# Reading a Protein Surface: Minibinder Variants Against MutT

The surface to be covered on the target is a mixed one. An edge of β-strand runs through Ser73, Asp74, Ile75, Ile76 and Gly77, then turns at Pro78 and Glu79 towards Lys80. Beside it lie a loop with Ala117, Pro118 and Leu119, and a helix carrying Pro121, Gln124, Ser125, Leu128 and Leu129. Greasy patches therefore sit close to charged and polar spots, and a binder has to satisfy both.

The target is the bacterial DNA mismatch repair protein MutT, an enzyme known for clearing oxidized nucleotides. The binder is a 66-residue helical minibinder. Structures and outcomes here are all computed; nobody has measured binding.

Target sequence: MVKKWPRVGVGVIVEREGKVLLGQRKGSHGEGTWALPGGHLEFGETVEECAKRELFEETGLIALSFSSGKWTSDIIGPEKHYITIFVTILDFEGVAQLREPHKCEGWDWFPWGALPAPLFPPFQSFILLMGREN

Starting binder sequence: SKELYDQFIKNLEKQPDDFFVEMMYWLYVNKGMTLEELIELARKLGREDLIEEIKKDVEKYIKSQQ

Backbone model:
């Protein structure tokens, strides 16, 4: 039997005044969809280190404190399985900047009740998870 | 909540083809929707063009569990 391993990613939830920070993906997998800041967890990196790193690289925001929360296991094809860990930033500094314009069209804040469409699938599965718990 | 589920369905309707199929597979494997329910959902959302691909992926999953 061929051994298959899920990929592990981190999604970074940054909130301000009832809104969440999302960016529209560009030039890569999921182009045109709206996603949280984030990326793949690297070997030897803690989840919080990944969240802090990805947030800064993509937006310039400096995460100061964290709350690890929910995660999803998304089996989305015969050969596709993702574990995504969602990290909430409790405290941060700075103003979101477009630091990787070749990967993202820009960052905007969206009310949780009025999210843009379409959402990047890992974030979409997170939203459904939240809906089931309410 | 119903509100979040409705938002999920509305967002699903707008997904590109490959993501639409991935989310239907996700619903089958991870949320226990039946193939019949997925076919009805695809028709409701105007994505009949993707039903055969959805069936193909679900059949691969079923075979992998044998």
């Amino acid at each position: 039997m061929v051994k298959k391993w899920p990929r592990v990613g981190v999604g970074v939830i940054v909130e301000r005044e009832g809104k969440v920070l999302l960016g529209q993906r560009k030039g890569s997998h999921g182009e045109g969809t709206w996603a949280l800041p984030g990326g793949h967890l690297e070997f030897g990196e803690t989840v919080e280190e990944c969240a802090k790193r990805e947030l800064f690289e993509e937006t310039g925001l400096i995460a100061l404190s964290f709350s690890s929360g929910k995660w999803t296991s998304d089996i989305i094809g015969p050969e596709k399985h993702y574990i995504t860990i969602f990290v909430t930033i409790l405290d941060f500094e700075g103003v979101a900047q477009l630091r990787e314009p070749h990967k993202c069209e820009g960052w905007d804040w969206f009310p949780w009740g009025a999210l843009p469409a379409p959402l990047f699938p890992p974030f979409q599965s997170f939203i459904l998870l939240m809906g089931r718990e309410n | 909540s119903k509100e979040l589920y409705d938002q999920f369905i509305k967002n699903l309707e707008k997904q590109p083809d490959d993501f639409f199929v991935e989310m239907m597979y996700w619903l089958y494997v991870n949320k226990g929707m039946t193939l019949e329910e997925l076919i009805e959902l695809a028709r409701k959302l105007g994505r009949e063009d993707l039903i055969e691909e959805i069936k193909k992926d679900v059949e691969k999953y079923i075979k992998s569990q044998q």

The starting design has no reliably predicted placement on the target, so its contacts cannot be read at first. Each variant below is compared with the incumbent, the best design so far.

## 1. Phe8 to Leu and Glu22 to Arg

This variant changes Phe8, in the binder's helix 1, to Leu, and Glu22, in helix 2, to Arg. It is less likely to bind than the incumbent, by the model, so the starting design stays. The first change swaps an aromatic ring for a smaller aliphatic chain; the second reverses a charge. Neither design has a trustworthy pose, so contacts cannot explain the result or show which change matters more.

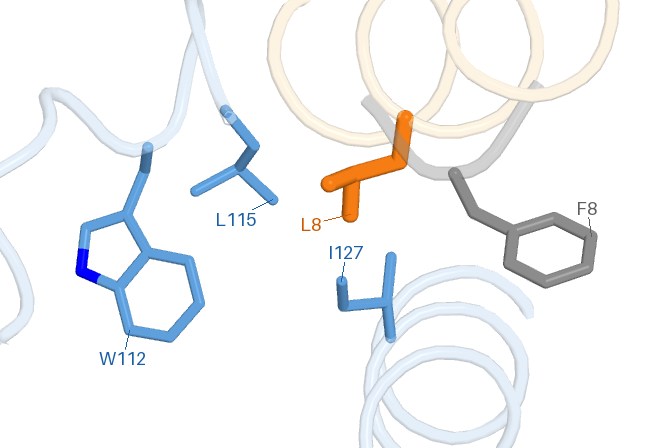
Close-up of binder Phe8 to Leu, with the old binder laid onto the new pose; the old side chain is gray, the new one orange, and target residues Trp112, Leu115 and Ile127 are blue. In every panel, a dashed line is a polar contact in that particular model; the description keeps to bonds found in a majority of the models.

## 2. Leu12 to Ile and Leu27 to Phe

Here Leu12 in helix 1 becomes Ile, and Leu27 in helix 2 becomes Phe. The pair is disfavored by the calculation, and the incumbent is unchanged. Leu to Ile only moves a branch in a greasy side chain, whereas Leu to Phe adds bulk and a ring. The larger change may be harder to accommodate, but without a dependable pose on either side this remains a guess.

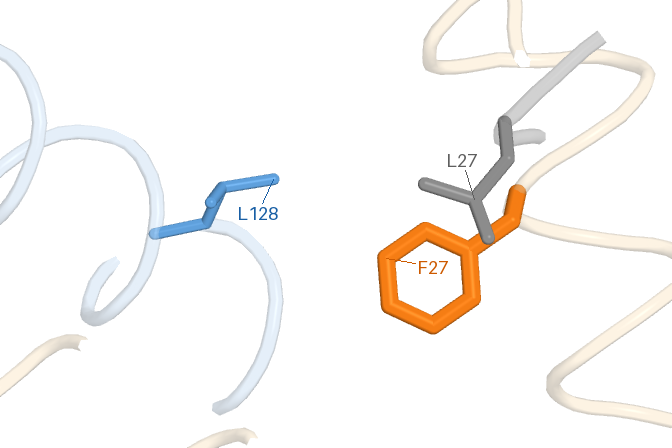
Close-up of binder Leu27 to Phe, with target residue Leu128.

## 3. Leu12 to Lys and Lys31 to Arg

Leu12 changes again, this time to Lys, together with Lys31 to Arg near the end of helix 2. The variant underperforms the incumbent in silico and is set aside. Lys31 to Arg keeps the positive charge, while Leu12 to Lys puts a charge where a greasy side chain was. That second change looks the more disruptive on chemistry alone, though no readable contacts confirm it.

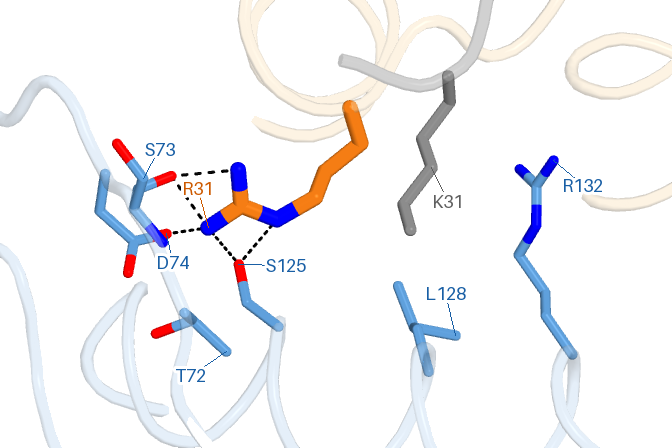
Close-up of binder Lys31 to Arg, with target residues Thr72, Ser73, Asp74, Ser125, Leu128 and Arg132.

## 4. Pro16 to Asn and Tyr25 to Phe

Pro16, in the loop between helices 1 and 2, becomes Asn, and Tyr25 in helix 2 becomes Phe. This variant is more likely to bind than the starting design, by the model, and becomes the incumbent. A readable interface now appears. Phe25 lies against the target's Ile75, Ile76, Gly77 and Pro78, while Asn16 has no lasting contact with the target. Losing the tyrosine hydroxyl probably suits this mostly apolar strip, but the changes arrive together, so Asn16 may also contribute.

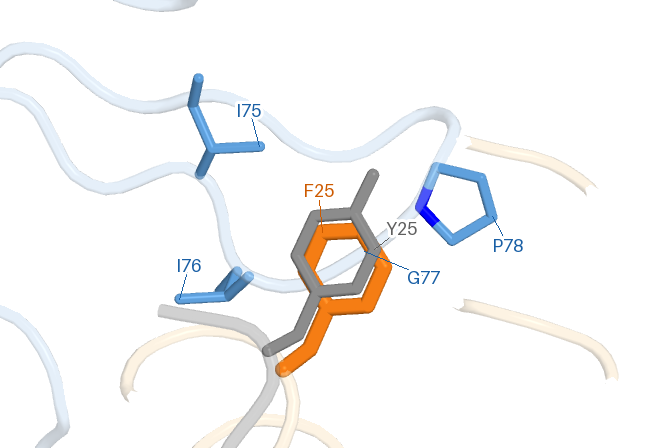
Close-up of binder Tyr25 to Phe, with target residues Ile75, Ile76, Gly77 and Pro78.

## 5. Asp57 to Glu

A single change in helix 4 turns Asp57 into Glu. The calculation disfavors it, and the incumbent holds. Both side chains rest on the target's Pro78, and both are negative; Glu is simply longer. Elsewhere, the binder's Phe19 gains packing against Pro118, but Lys60 loses its salt bridge with the target's Glu79. The lost charge pairing is a plausible cost of the longer side chain, by inference.

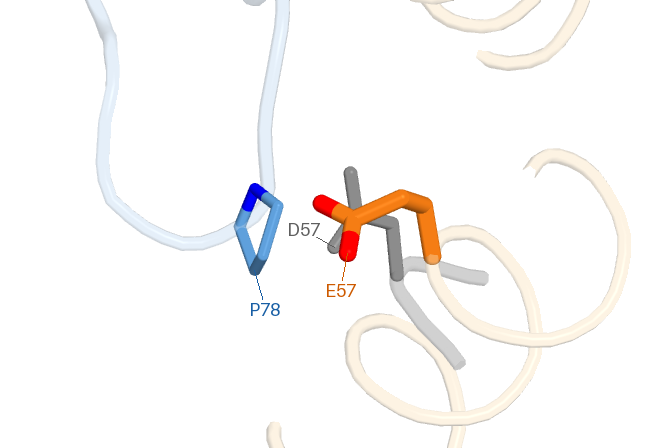
Close-up of binder Asp57 to Glu, with target residue Pro78.

## 6. Gln7 to Arg and Phe8 to Arg

Two neighbors in helix 1, Gln7 and Phe8, both become Arg. In silico, the variant underperforms the incumbent by a wide margin and is not carried forward. In the incumbent, Gln7 only grazes the target's Leu115, while Phe8 packs against Gln124 and Leu128. With both arginines, the model no longer settles on a placement. Trading a greasy ring for a positive charge beside Leu128 is a likely problem, though the changes cannot be separated.

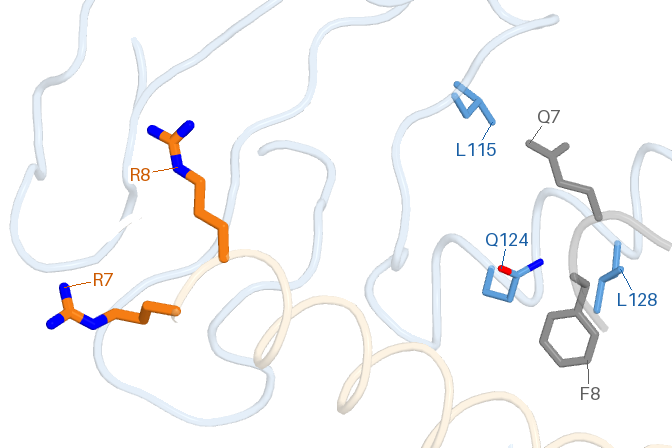
Close-up of binder Gln7 to Arg and Phe8 to Arg, with the variant laid onto the earlier design's pose and target residues Leu115, Gln124 and Leu128 shown.

## 7. Ser1 to Lys and Tyr61 to Glu

This variant changes Ser1, at the start of the chain, to Lys, and Tyr61, in helix 4, to Glu. It is far less likely to bind, by the model, and the incumbent remains. Before the changes, Ser1 makes a backbone-to-backbone hydrogen bond with the target's Gly131, and Tyr61 lightly touches Ile75 and Pro78. Afterwards, neither contact can be placed with confidence. A negative charge near Ile75 and Pro78 may be unwelcome, but the pair leaves the cause open.

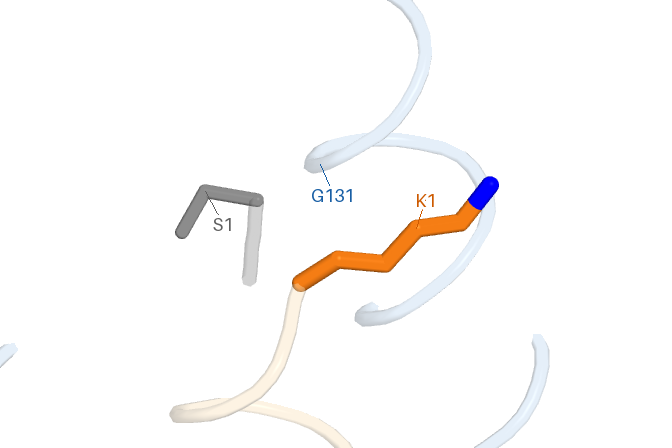
Close-up of binder Ser1 to Lys, with target residue Gly131.

## 8. Phe25 to Leu and Tyr61 to Trp

In helix 2, Phe25 becomes Leu; in helix 4, Tyr61 becomes Trp. The calculation strongly disfavors the combination, leaving the incumbent in place. Phe25 had covered the target's Ile75, Ile76, Gly77 and Pro78, with Tyr61 making slight contact at the edge of the same patch. The variant has no dependable pose. Leu is greasy but lacks the flat ring, which may leave the patch poorly covered; the bulkier Trp61 could also be involved.

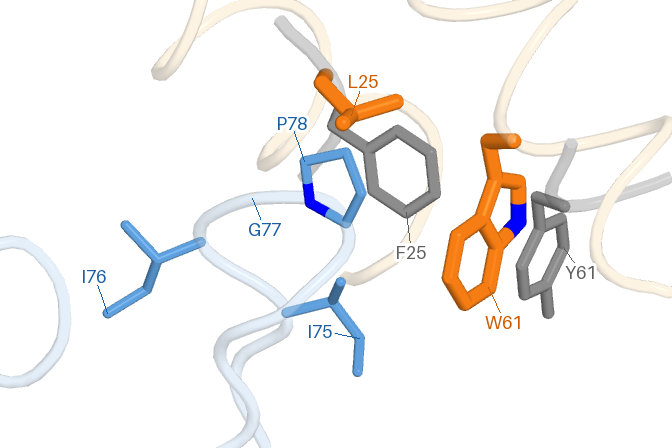
Close-up of binder Phe25 to Leu and Tyr61 to Trp, with target residues Ile75, Ile76, Gly77 and Pro78.

## 9. Gln15 to Lys and Phe25 to Trp

Gln15, in the loop after helix 1, becomes Lys, and Phe25 becomes Trp. This variant falls far behind the incumbent in silico and is dropped. Gln15 had packed on the target's Pro118, and Phe25 on the strip from Ile75 to Pro78; neither contact survives in a reliable model. Trp keeps an aromatic surface but is larger than Phe, so size is one possible obstacle. The new charge at position 15 is another.

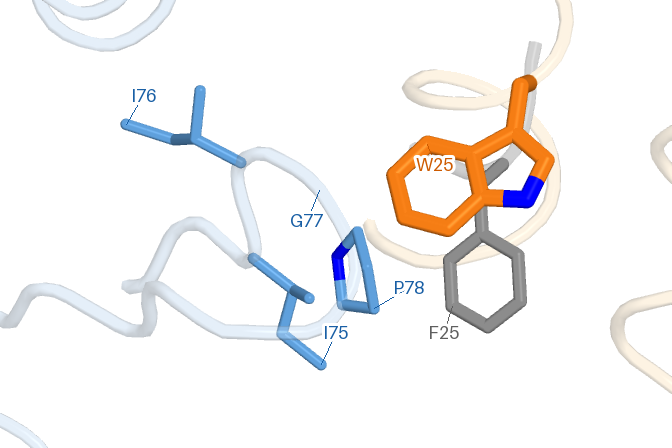
Close-up of binder Phe25 to Trp, with target residues Ile75, Ile76, Gly77 and Pro78.

## 10. Phe25 to His and Lys60 to Asp

Phe25 changes to His, and Lys60 in helix 4 changes to Asp. By the model, binding becomes far less likely, so the incumbent stays. Lys60 had rested on the target's Pro78 and Glu79 and formed a salt bridge with Glu79. Asp would bring a second negative charge to that spot, while His is more polar than Phe against an apolar strip. Either change could hurt, and the pose is too uncertain to apportion blame.

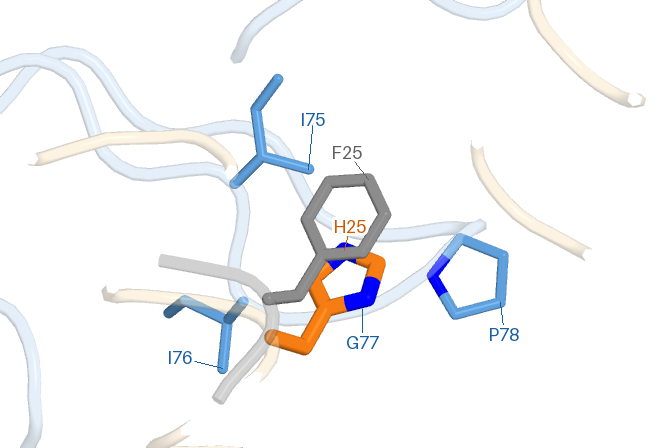
Close-up of binder Phe25 to His, with target residues Ile75, Ile76, Gly77 and Pro78.

## 11. Phe19 to Tyr and Asp57 to Ile

Phe19, near the start of helix 2, becomes Tyr, while Asp57 in helix 4 becomes Ile. The variant outperforms the incumbent in silico and replaces it. Phe19 had packed on the target's Thr33 and Pro121. Tyr19 keeps those contacts, adds Pro118 and Leu119, and makes a side-chain hydrogen bond to the backbone of Leu119. Ile57 still rests on Pro78, where the binder's Tyr61 now packs too. Lys31 also no longer sits close to the like-charged Arg132 of the target. The new hydrogen bond is a reasonable source of the gain, but the pairing leaves credit unsettled.

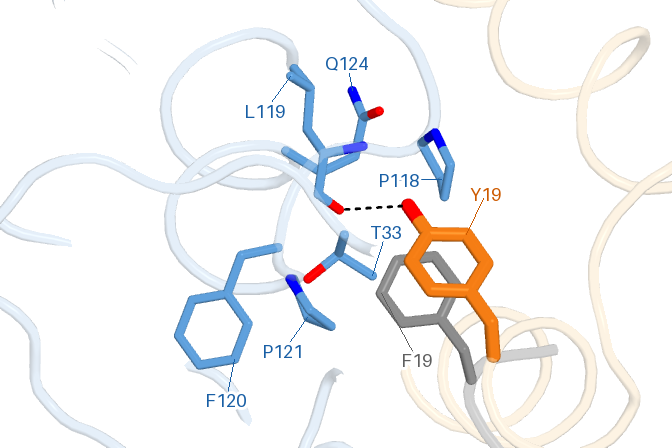
Close-up of binder Phe19 to Tyr, with target residues Thr33, Pro118, Leu119, Phe120, Pro121 and Gln124.

## 12. Tyr19 to His and Phe25 to His

Two aromatic residues of helix 2, Tyr19 and Phe25, both become His. The calculation disfavors this heavily, and the incumbent is kept. At stake are Tyr19's packing and its hydrogen bond to the backbone of Leu119, along with Phe25's cover over Ile75 to Pro78. The model finds no trustworthy replacement for either. His has a smaller, more polar ring, which probably gives less greasy cover, although the two positions are not tested separately here.

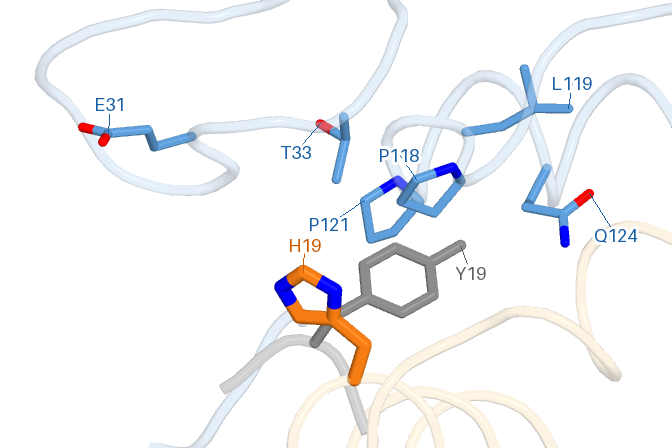
Close-up of binder Tyr19 to His, with target residues Glu31, Thr33, Pro118, Leu119, Pro121 and Gln124.

## 13. Phe8 to Tyr and Phe25 to Tyr

Each change adds a hydroxyl to a Phe: Phe8 in helix 1 and Phe25 in helix 2 both become Tyr. The variant is far less likely to bind, by the model, and goes no further. Phe8 had packed on the target's Gln124 and Leu128, and Phe25 on Ile75, Ile76, Gly77 and Pro78. The predicted placement is lost. An added polar group may sit badly against these greasy surfaces, but the result cannot say at which position.

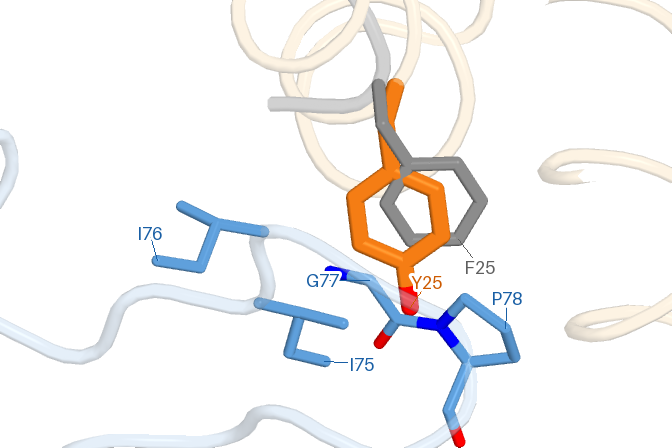
Close-up of binder Phe25 to Tyr, with the variant laid onto the earlier design's pose and target residues Ile75, Ile76, Gly77 and Pro78 shown.

## 14. Tyr19 to Pro

Only Tyr19 changes, to Pro. In silico, this single change underperforms the incumbent by a large margin and is rejected. Tyr19 had touched Thr33, Pro118, Leu119 and Pro121 and hydrogen-bonded to the backbone of Leu119. Pro has neither the aromatic ring nor the hydroxyl, so it cannot reproduce those side-chain contacts. That loss is the simplest inference, and no confident pose remains to refine it.

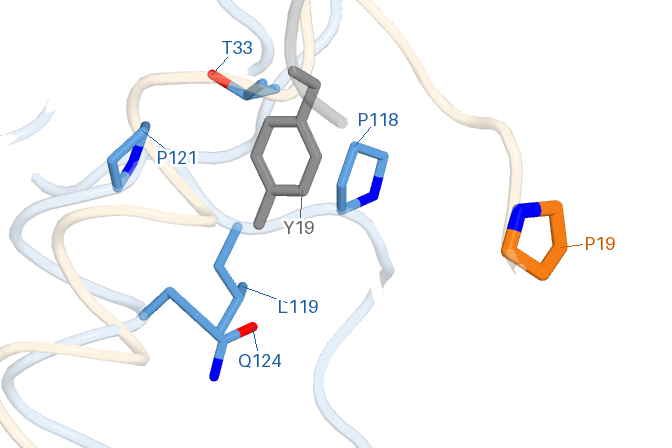
Close-up of binder Tyr19 to Pro, with the variant laid onto the earlier design's pose and target residues Thr33, Pro118, Leu119, Pro121 and Gln124 shown.

## 15. Tyr61 to Phe

Tyr61 in helix 4 becomes Phe, which removes one hydroxyl. The calculation neither favors nor disfavors the variant to any real degree, so the incumbent, with Tyr61, is retained. Both side chains pack on the target's Pro78. The hydroxyl makes no recorded contact with the target, so its removal probably costs little and gains little.

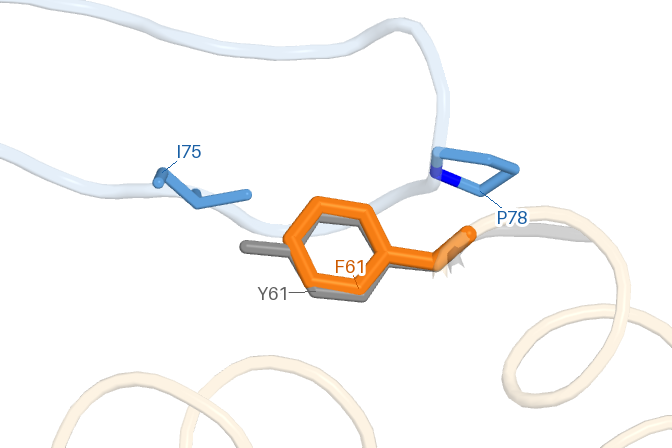
Close-up of binder Tyr61 to Phe, with target residues Ile75 and Pro78.

## 16. Ile57 to Asp

Ile57 in helix 4 becomes Asp, the residue originally found there. The variant is far more likely to bind than the incumbent, by the model, and takes its place. Asp57 packs on the target's Pro78 just as Ile57 did, and the binder's Lys60 now packs on Glu79. These small differences do not fully explain so large a shift.

The comparison also clarifies variant 11. The new incumbent differs from the one set by variant 4 only in having Tyr19 instead of Phe19, and it ranks higher. The Tyr19 change is therefore favored by itself, without help from Ile57.

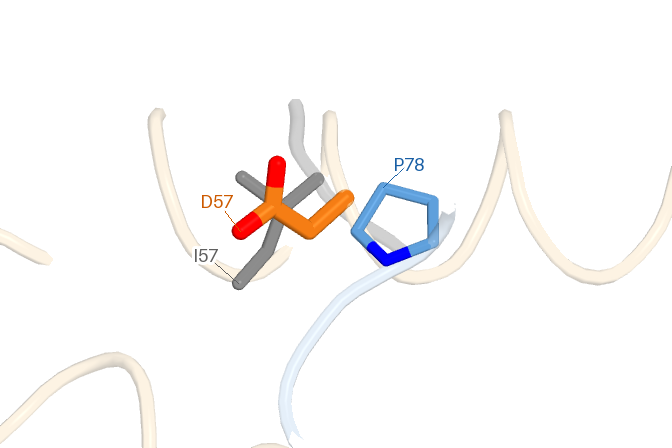
Close-up of binder Ile57 to Asp, with target residue Pro78.

## 17. Phe25 to Leu

Phe25 to Leu returns, now without a partner. The variant is far less likely to bind, by the model, and the incumbent stands. Phe25's packing on Ile75, Ile76, Gly77 and Pro78 gives way to a pose too uncertain to read. Because nothing else changes, the loss belongs to this position: greasiness alone does not seem enough, and the aromatic ring appears to matter.

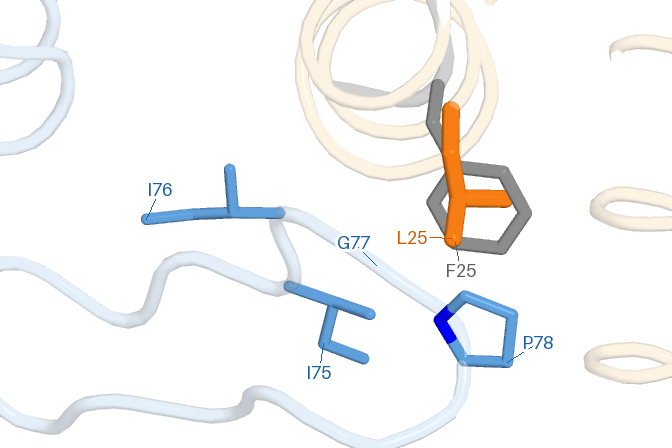
Close-up of binder Phe25 to Leu, with target residues Ile75, Ile76, Gly77 and Pro78.

## 18. Tyr19 to Leu and Trp26 to Met

Two aromatic residues of helix 2 become aliphatic: Tyr19 changes to Leu and Trp26 to Met. The calculation strongly disfavors the variant, and the incumbent is kept. Tyr19 had packed on Thr33, Pro118 and Pro121 and bonded to the backbone of Leu119. Trp26 had hydrogen-bonded to the target's Asp74 and Ser125 while packing on both, as well as on Ile76, Leu128 and Leu129. Leu and Met offer neither aromatic rings nor equivalent hydrogen bonds, a likely shared weakness, but the two losses cannot be weighed separately.

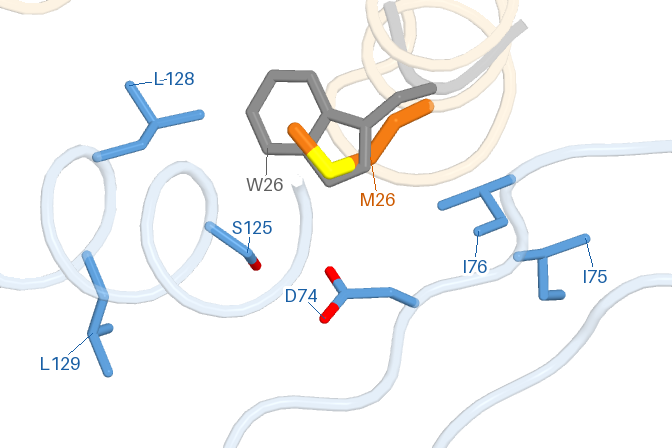
Close-up of binder Trp26 to Met, with target residues Asp74, Ile75, Ile76, Ser125, Leu128 and Leu129.

## The best design

The best design overall is the one set by variant 16. It differs from the start at three positions, with Asn16, Tyr19 and Phe25, and is predicted far more likely to bind.

Final binder sequence: SKELYDQFIKNLEKQNDDYFVEMMFWLYVNKGMTLEELIELARKLGREDLIEEIKKDVEKYIKSQQ

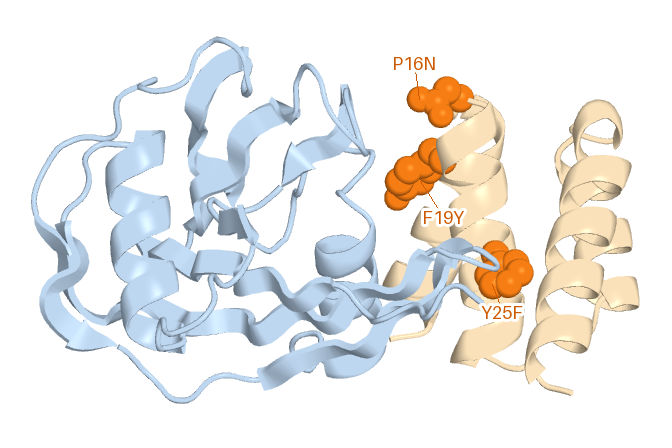
The whole final complex, with the target in pale blue, the binder in pale orange, and the side chains that differ from the start as orange spheres.

## What this target wants from a binder

The predictions favor a binder whose helix 2 carries most of the interface. At position 25, they favor Phe against Ile75, Ile76, Gly77 and Pro78. Leu fails there even by itself; Trp, His and Tyr also do poorly, though always alongside another change. A greasy ring of Phe's size seems to be the need.

Position 19 favors Tyr, which combines ring packing with a hydrogen bond to the backbone of Leu119. Phe is workable but ranks lower, and Pro is strongly disfavored. His and Leu look poor, but only in paired tests.

Trp26 spans polar and greasy neighbors, so a side chain that can do both is a sensible choice; the only test against it is paired. Nearby, Glu22 forms a salt bridge with the target's Lys80 and a hydrogen bond to His29. Keeping a negative charge there makes chemical sense, although its reversal to Arg was tested only with another change, before a pose could be read.

In helix 1, Phe8 covers Gln124 and Leu128. Leu, Arg and Tyr all appear in lower-ranked variants, each with a partner, so keeping Phe is the cautious choice. In helix 4, position 57 favors the short, negative Asp over both Glu and Ile, for reasons the contacts only partly show. Lys60 suits the negative Glu79, and an acid there is best avoided. Position 61 tolerates Tyr or Phe equally.

Overall, the predictions favor matching greasy rings to the Ile75–Pro78 strip, placing hydrogen-bonding aromatics where polar groups lie within reach, and pairing opposite charges at the rim. They argue against treating all aromatic or all greasy side chains as interchangeable.